# Exploring a minibinder for the copper resistance protein CopC

The target is copper resistance protein CopC from Sphingomonadaceae.

Target sequence: MRASSAFIAVSLVLASSPALSHPRLVAAVPAENAAARGVSLVRLTFSERLVPTFSGAELSMIGPRAHAVPARVRVAPDGRTLVVAPSRALPKGSYRVDWHVVSTDTHRVKGGYAFRVG

Starting minibinder: QESVRELLERLFRAFMKSKRAQLRALRRFLREWLEKEGREHTEREIEAAVRVFGKQSVRQIIRFFAENIEDFLEDPEEAEVARRKLRRLLQ

Folding the sequences together gives this model.
Amino acid sequence: MRASSAFIAVSLVLASSPALSHPRLVAAVPAENAAARGVSLVRLTFSERLVPTFSGAELSMIGPRAHAVPARVRVAPDGRTLVVAPSRALPKGSYRVDWHVVSTDTHRVKGGYAFRVG
Amino acid sequence: QESVRELLERLFRAFMKSKRAQLRALRRFLREWLEKEGREHTEREIEAAVRVFGKQSVRQIIRFFAENIEDFLEDPEEAEVARRKLRRLLQ
């Protein structure tokens, strides 16, 4: 009983851990390394619901005229999509998105990728 | 006009108080911090974060801030001072 109870208790503790431990980027528009046209929004969809107040992204143009691109960032009504909205459609060029998100189980993940507007 | 460090210090003092006081301080911190960052936000979004942290123990909340202190404090020396203070609360 004691060894069985201890084993069961350990298994129960592991089973009671959050099933969703870390948010993952599951879709991006534009996608990593995509060549896109007419880009006025960047959308990043995650595997888990986000805490908006601790989640965000930064958009930058890369290459010889590298600079930050001012943008508004919000979490969409689905609770899982970061929407990055520059004030104007992105000019032709190469861009990088750097994101950081906190899921509702309070795990933080960050990442980034590049795409082109052509 | 308080610095983000001063906003955090006010929040950290609440960690030794009741759960209700902790969540009130978190709500105030989020509102003031987001305004300083110039970020659009709604009261519904702030309440959602407070609700998420309301399900956490104070130790989990302290750990979250200690692990992510650089999200709030760009100066590495300030971040390390704040992190040490938070770790002491976990003792």
């Amino acid at each position: 009983m004691r060894a069985s109870s201890a084993f069961i208790a350990v298994s129960l503790v592991l089973a009671s851990s959050p099933a969703l431990s870390h948010p993952r980027l599951v879709a991006a528009v534009p996608a990593e390394n995509a060549a896109a046209r007419g880009v006025s929004l960047v959308r990043l969809t995650f595997s888990e619901r986000l805490v908006p107040t601790f989640s965000g992204a930064e958009l930058s143009m890369i290459g010889p005229r590298a600079h930050a691109v001012p943008a508004r960032v919000r979490v969409a009504p689905d609770g899982r999509t970061l929407v990055v909205a520059p004030s104007r459609a992105l000019p032709k060029g190469s861009y990088r998105v750097d994101w950081h998100v906190v899921s509702t189980d309070t795990h933080r993940v960050k990442g980034g990728y590049a795409f082109r507007v052509g | 006009q308080e610095s983000v460090r001063e906003l955090l210090e006010r929040l950290f003092r609440a960690f030794m108080k009741s759960k209700r006081a902790q969540l009130r301080a978190l709500r105030r911190f989020l509102r003031e911090w987001l305004e300083k960052e110039g970020r659009e936000h709604t009261e519904r979004e702030i309440e959602a974060a407070v609700r998420v942290f309301g399900k956490q123990s104070v130790r989990q909340i302290i750990r979250f801030f200690a692990e992510n202190i650089e999200d709030f404090l760009e100066d590495p020396e300030e971040a390390e001072v704040a992190r040490r203070k938070l770790r002491r609360l976990l003792q």

All structures here are models, and every effect on binding is a computed estimate that has yet to be tested in the laboratory.

## 1. What does R39->N/V52->D do to the starting design?

R39->N/V52->D comes out far behind in the prediction. In the starting design, our template, binder loop residue R39 hydrogen-bonds to the backbone of target P52, T53 and S55, while V52 in helix 3 rests against target V51 and T104. The mutant cannot be placed reliably on the target. Asparagine may be too short for those bonds, and aspartate brings charge to a largely nonpolar contact.

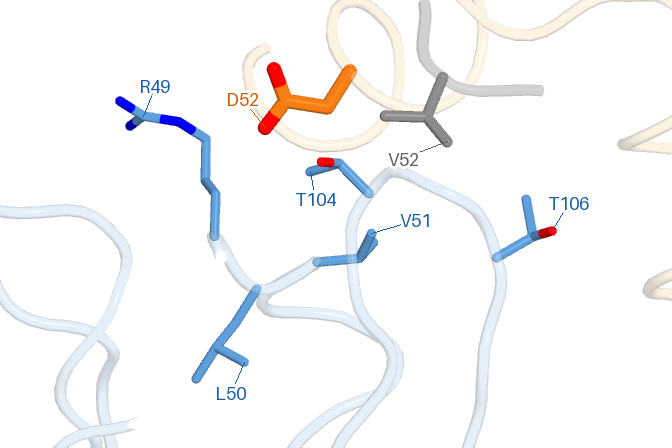
V52->D near target V51, T104 and T106, with the old side chain gray, the new one orange and target residues blue. In every panel, a dashed line is a polar contact in that particular model; the discussion ignores those that don't recur across predictions.

## 2. How does E40->L/D71->S fare?

E40->L/D71->S is predicted to bind much more weakly. The template's E40, in a loop, forms a salt bridge with target R72, and its D71, in helix 4, forms one with target R108. Neither replacement is charged, and the model finds no dependable binding arrangement. Pairing with these arginines probably matters, though the cost cannot be split between the sites.

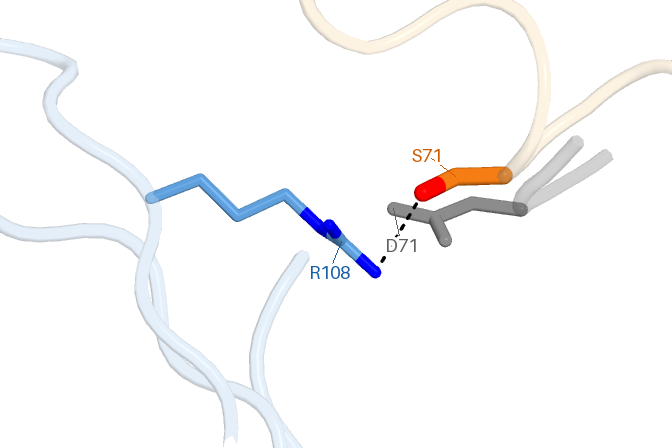
D71->S beside target R108.

## 3. What happens with L30->V/D71->E?

With L30->V/D71->E, the design ranks worse. In binder helix 2, L30 lies against target F54, whereas the shorter valine meets target T53 instead. Glutamate at binder position 71 preserves the salt bridge to target R108. Reduced cover over the F54 ring is a plausible cause, although the longer acid could also contribute.

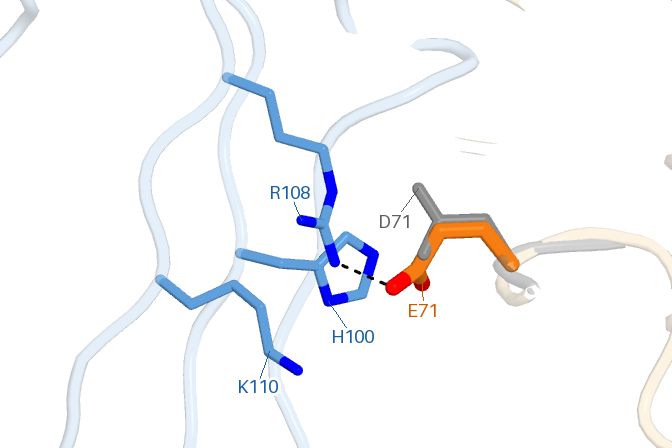
D71->E with target H100, R108 and K110.

## 4. What is the effect of R39->K/A49->V?

R39->K/A49->V is expected to hurt badly. Lysine keeps the charge of binder R39 but loses its hold on the target backbone, suggesting that arginine's branched hydrogen-bond donor matters. In helix 3, A49 touches target T53, while valine meets target V51. Binder E45 also leaves target P52, and a new hydrogen bond from binder N68 to target R108 does not make up the difference.

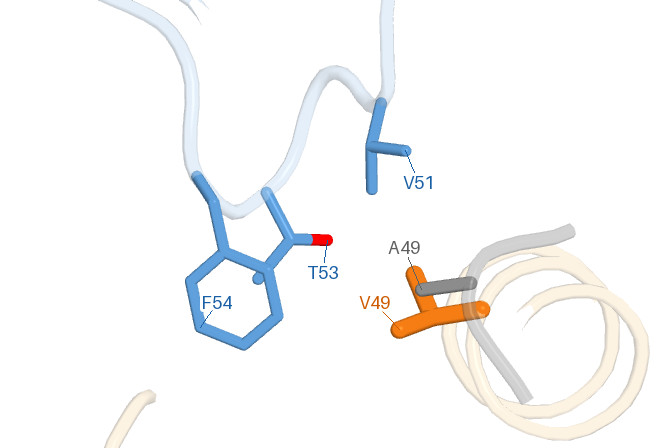
A49->V with target V51, T53 and F54.

## 5. Where does R39->I/E40->Q rank?

R39->I/E40->Q ranks far worse than the template, and its position on the target is uncertain. The isoleucine side chain cannot copy binder R39's hydrogen bonds to the target backbone, and glutamine lacks the charge that pairs binder E40 with target R72. The binder loop probably loses its polar anchoring.

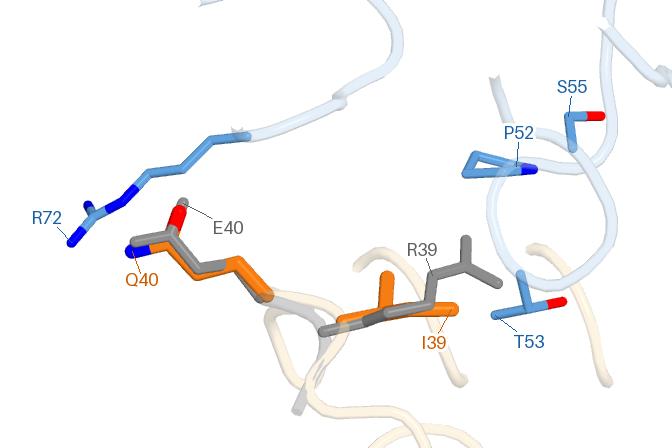
R39->I/E40->Q overlaid on the template's pose, near target P52, T53, S55 and R72.

## 6. How does the design respond to I46->V/Q56->S?

The prediction puts I46->V/Q56->S far behind. In the template, I46 in helix 3 only grazes target T53, and loop residue Q56 leans on target T106. Both side chains shrink, and no convincing complex emerges. Such modest contacts do not readily explain so large a drop.

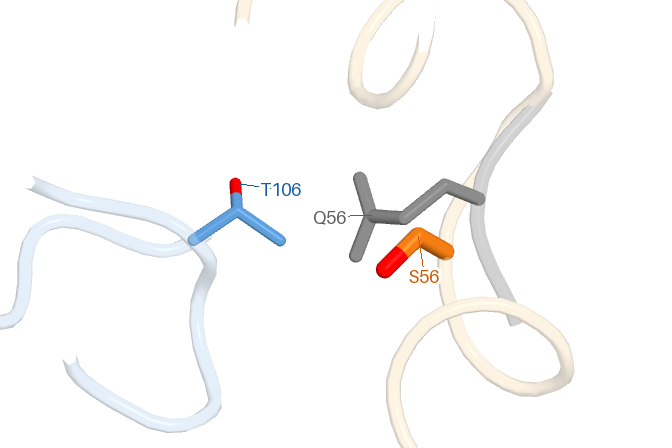
Q56->S next to target T106.

## 7. What comes of F53->M/F65->L?

Much weaker binding is predicted for F53->M/F65->L. Binder F53, in helix 3, presses against target F54 and T106, while F65 in helix 4 just brushes target F54. The model cannot settle on a placement for the mutant. Both replacements are hydrophobic, so the size and flat shape of an aromatic ring may matter at one or both sites.

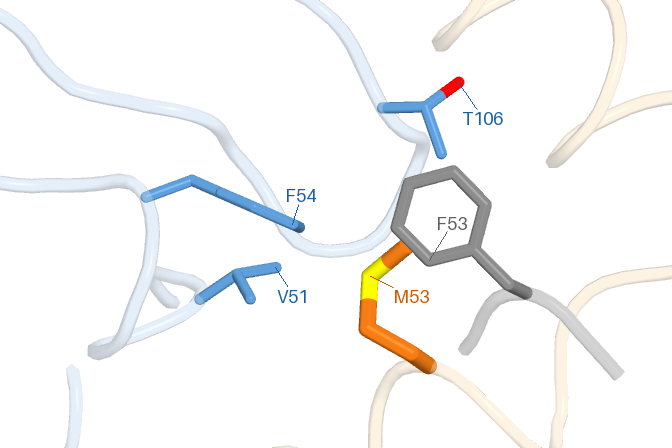
F53->M among target V51, F54 and T106.

## 8. What does the model make of R39->S/F53->D?

R39->S/F53->D comes out far behind, without a trustworthy bound structure. Serine lacks the reach of binder R39 toward the target backbone, and aspartate puts a charge where binder F53 covers target F54 and T106. Either change could account for the loss.

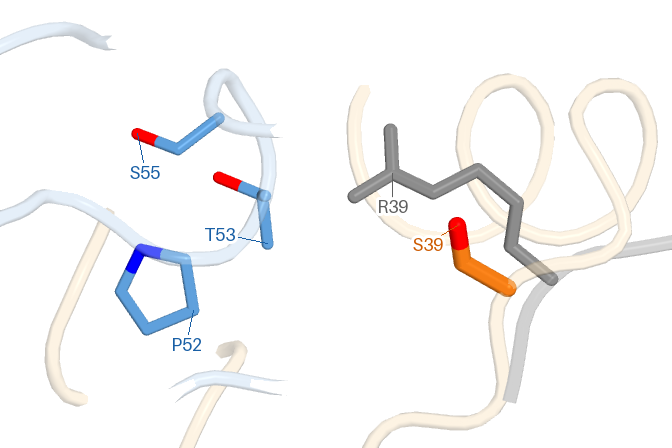
R39->S overlaid on the template's pose, beside target P52, T53 and S55.

## 9. How does E40->N/E45->H compare with the template?

E40->N/E45->H is expected to hurt. Asparagine gives up binder E40's salt bridge with target R72. In helix 3, E45's contact with target P52 gives way to a hydrogen bond from the histidine's backbone to target T53, and binder F64 picks up target T106. Meanwhile, binder R39 loses its bonds to target P52 and S55, so the changes seem to unsettle a neighboring anchor.

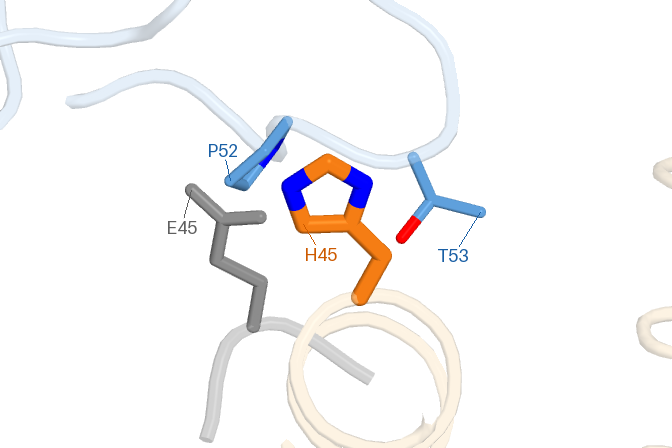
E45->H near target P52 and T53.

## 10. What does Q56->R/V58->T do?

Q56->R/V58->T is predicted to bind more tightly and becomes the template. Where binder Q56 simply leans on target T106, arginine lies along both D105 and T106 and hydrogen-bonds to the D105 backbone. Its length and positive charge should suit this acidic target loop. Binder position 58, in helix 4, has no lasting contact as either residue, making R56 the likelier contributor, though it is not tested alone.

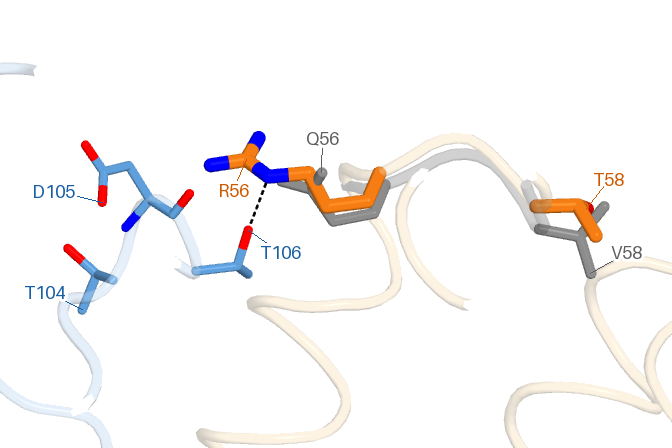
Q56->R/V58->T with target T104, D105 and T106.

## 11. Where does F65->L/N68->F leave the design?

F65->L/N68->F ranks worse than the template. In binder helix 4, N68 touches target R108, and phenylalanine extends that contact to target F54, H100 and V102. However, L65 loses F65's light touch on target F54, binder W33 also leaves that ring, and binder D71 sits less snugly against R108. The new ring may disturb its neighbors, or F65 may be needed to support them.

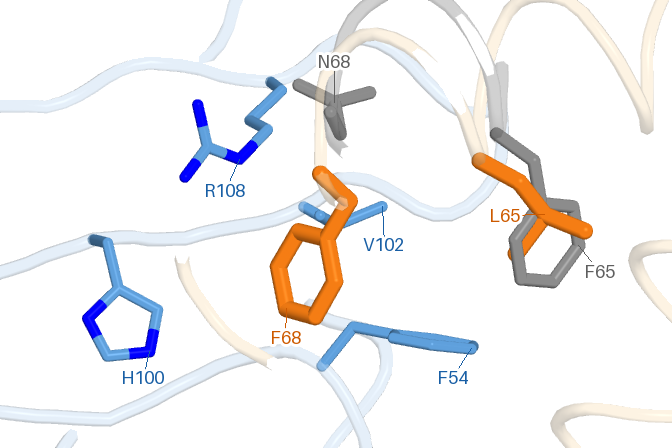
F65->L/N68->F around target F54, H100, V102 and R108.

## 12. How does A49->N/F53->S turn out?

A49->N/F53->S is expected to hurt severely, and the model offers no reliable complex. Binder A49 sits lightly against target V51 and T53, where a larger, polar asparagine may fit poorly. Serine removes the binder ring that covers target F54 and T106, probably leaving a gap in the hydrophobic contact.

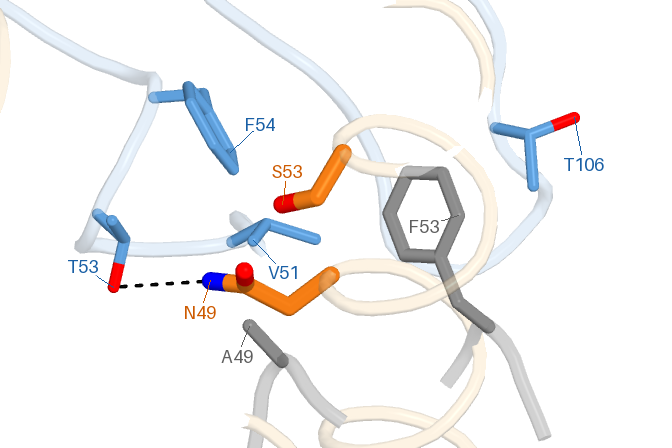
A49->N/F53->S facing target V51, T53, F54 and T106.

## 13. What is predicted for R56->T/N68->M?

R56->T/N68->M comes out about level, so the template stays. Threonine gives up binder R56's contacts with target D105 and only skims T106. Methionine keeps binder N68's contact with target R108 and adds F54 and V102, while binder V52 and D71 lose their close fit with target V51 and R108, respectively. Gains and losses may cancel, or neither change may matter much.

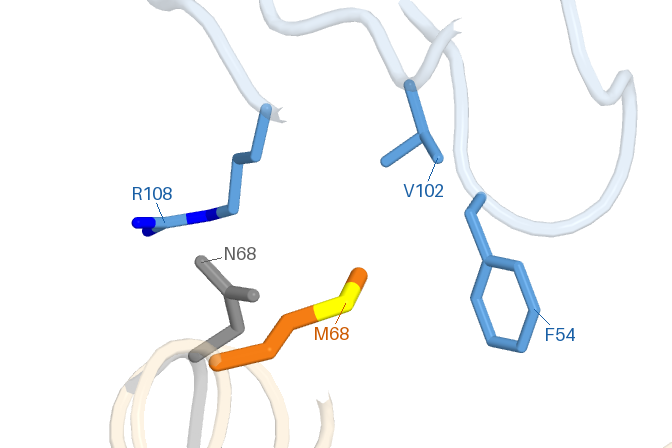
N68->M with target F54, V102 and R108.

## 14. What follows from L30->M/E45->G?

For L30->M/E45->G, predicted binding is far weaker and the placement is unresolved. In the template, L30 meets target F54 and E45 meets target P52. Glycine removes the side chain from the latter contact and may loosen binder helix 3, while flexible methionine may fit the target ring less well than leucine.

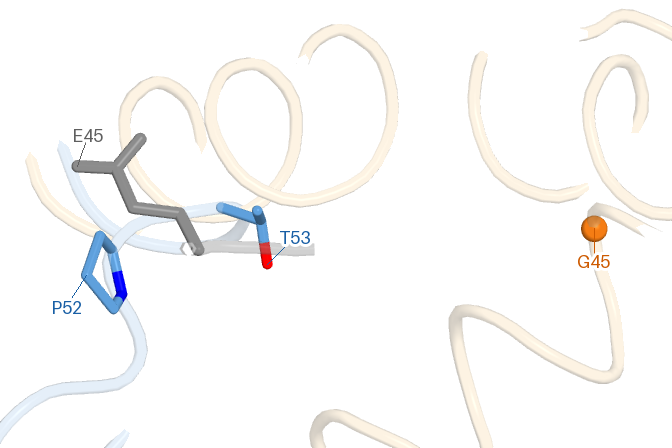
E45->G overlaid on the template's pose, near target P52 and T53.

## 15. How does F53->S/F64->M perform?

F53->S/F64->M falls far behind in the prediction. Binder F53 contacts target F54 and T106, and F64 in helix 4 contacts target F54 and V102. Without these rings, the mutant has no well-defined fit. Every mutant replacing binder F53 fares very poorly, which points to its importance, although each carries a second change.

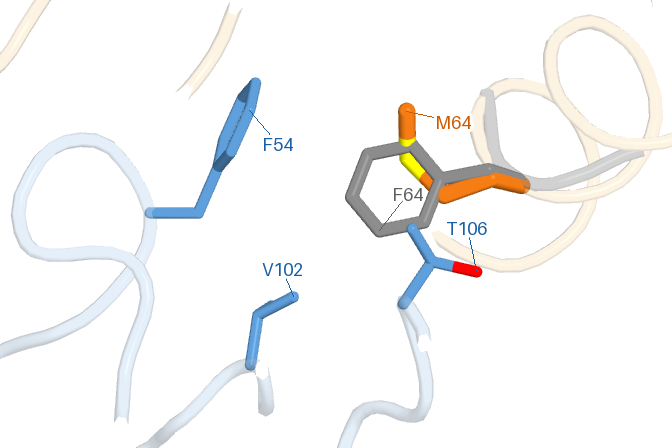
F64->M overlaid on the template's pose, with target F54, V102 and T106.

## 16. What difference does E2->P/A48->F make?

E2->P/A48->F comes out ahead in the prediction, and both changes pass into the template. Binder A48, in helix 3, has no persistent contact, but phenylalanine reaches target R49, V51, P52 and T104. The ring probably covers surface that alanine leaves exposed. Binder position 2 stays off the target as either residue, though an indirect benefit from proline cannot be excluded.

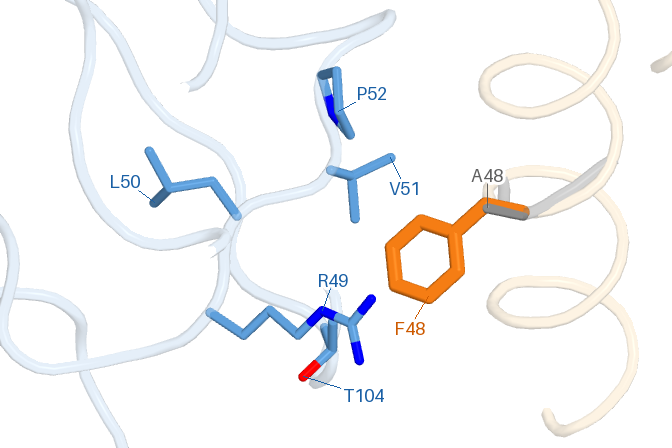
A48->F among target R49, L50, V51, P52 and T104.

## 17. What is the result of E40->K/F64->L?

E40->K/F64->L ranks far worse. Lysine reverses the binder's charge opposite target R72, and the salt bridge disappears. Leucine loses binder F64's contacts with target F54 and V102, only grazing T106.

Binder F65 moves against target F54 and binder N68 hydrogen-bonds to target R108. However, binder L34's contact and R39's hydrogen bond with target T53 are lost, as is binder D71's salt bridge. The disruption seems to spread well beyond the changed residues.

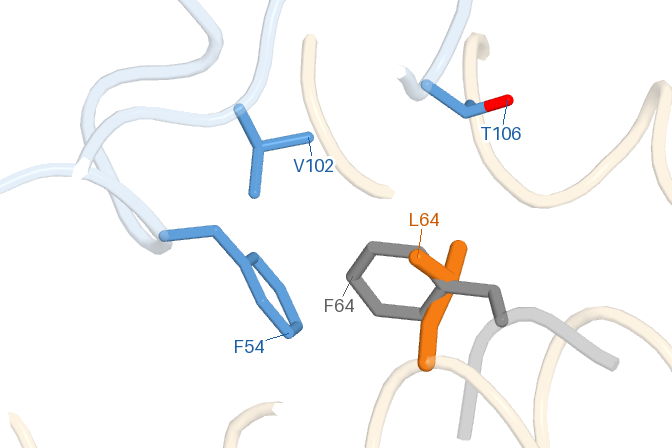
F64->L with target F54, V102 and T106.

## What does this target want from a binder?

The best design is mutant 16, which carries E2->P/A48->F/Q56->R/V58->T. It ranks far better than the starting design, and its interface is modeled with confidence.

Final sequence: QPSVRELLERLFRAFMKSKRAQLRALRRFLREWLEKEGREHTEREIEFAVRVFGKRSTRQIIRFFAENIEDFLEDPEEAEVARRKLRRLLQ

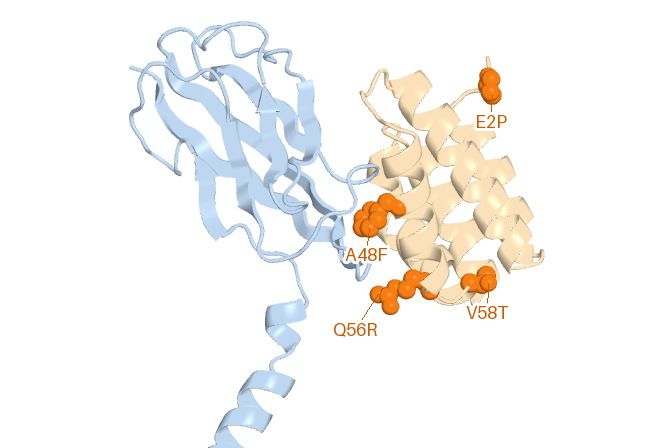
The whole final complex, with the target pale blue, the binder pale orange and side chains that differ from the start as orange spheres.

The predictions favor a hydrophobic enclosure around target F54, built from binder L30 and the aromatic rings of F53, F64 and F72. Beside it, binder L34 meets target T53, binder E45 meets target P52, and binder V52 and the large F48 ring cover target V51 and T104. Binder position 49 appears best kept small.

Among polar contacts, they favor arginine at binder position 39 for the backbone of target P52, T53 and S55, and acids at binder positions 40 and 71 for target R72 and R108. Binder R56 hydrogen-bonds to target D105 and T106 in the final model, though a mutant with threonine there and methionine at 68 ranks about level with its template.

The predictions argue against shrinking the side chains around target F54 or putting charge among them, replacing binder R39 even with lysine, and neutralizing or reversing the acids. Extra contact alone is not enough, as the mutant with binder F68 suggests. Because all changes come in pairs, the preference at any single position remains an inference.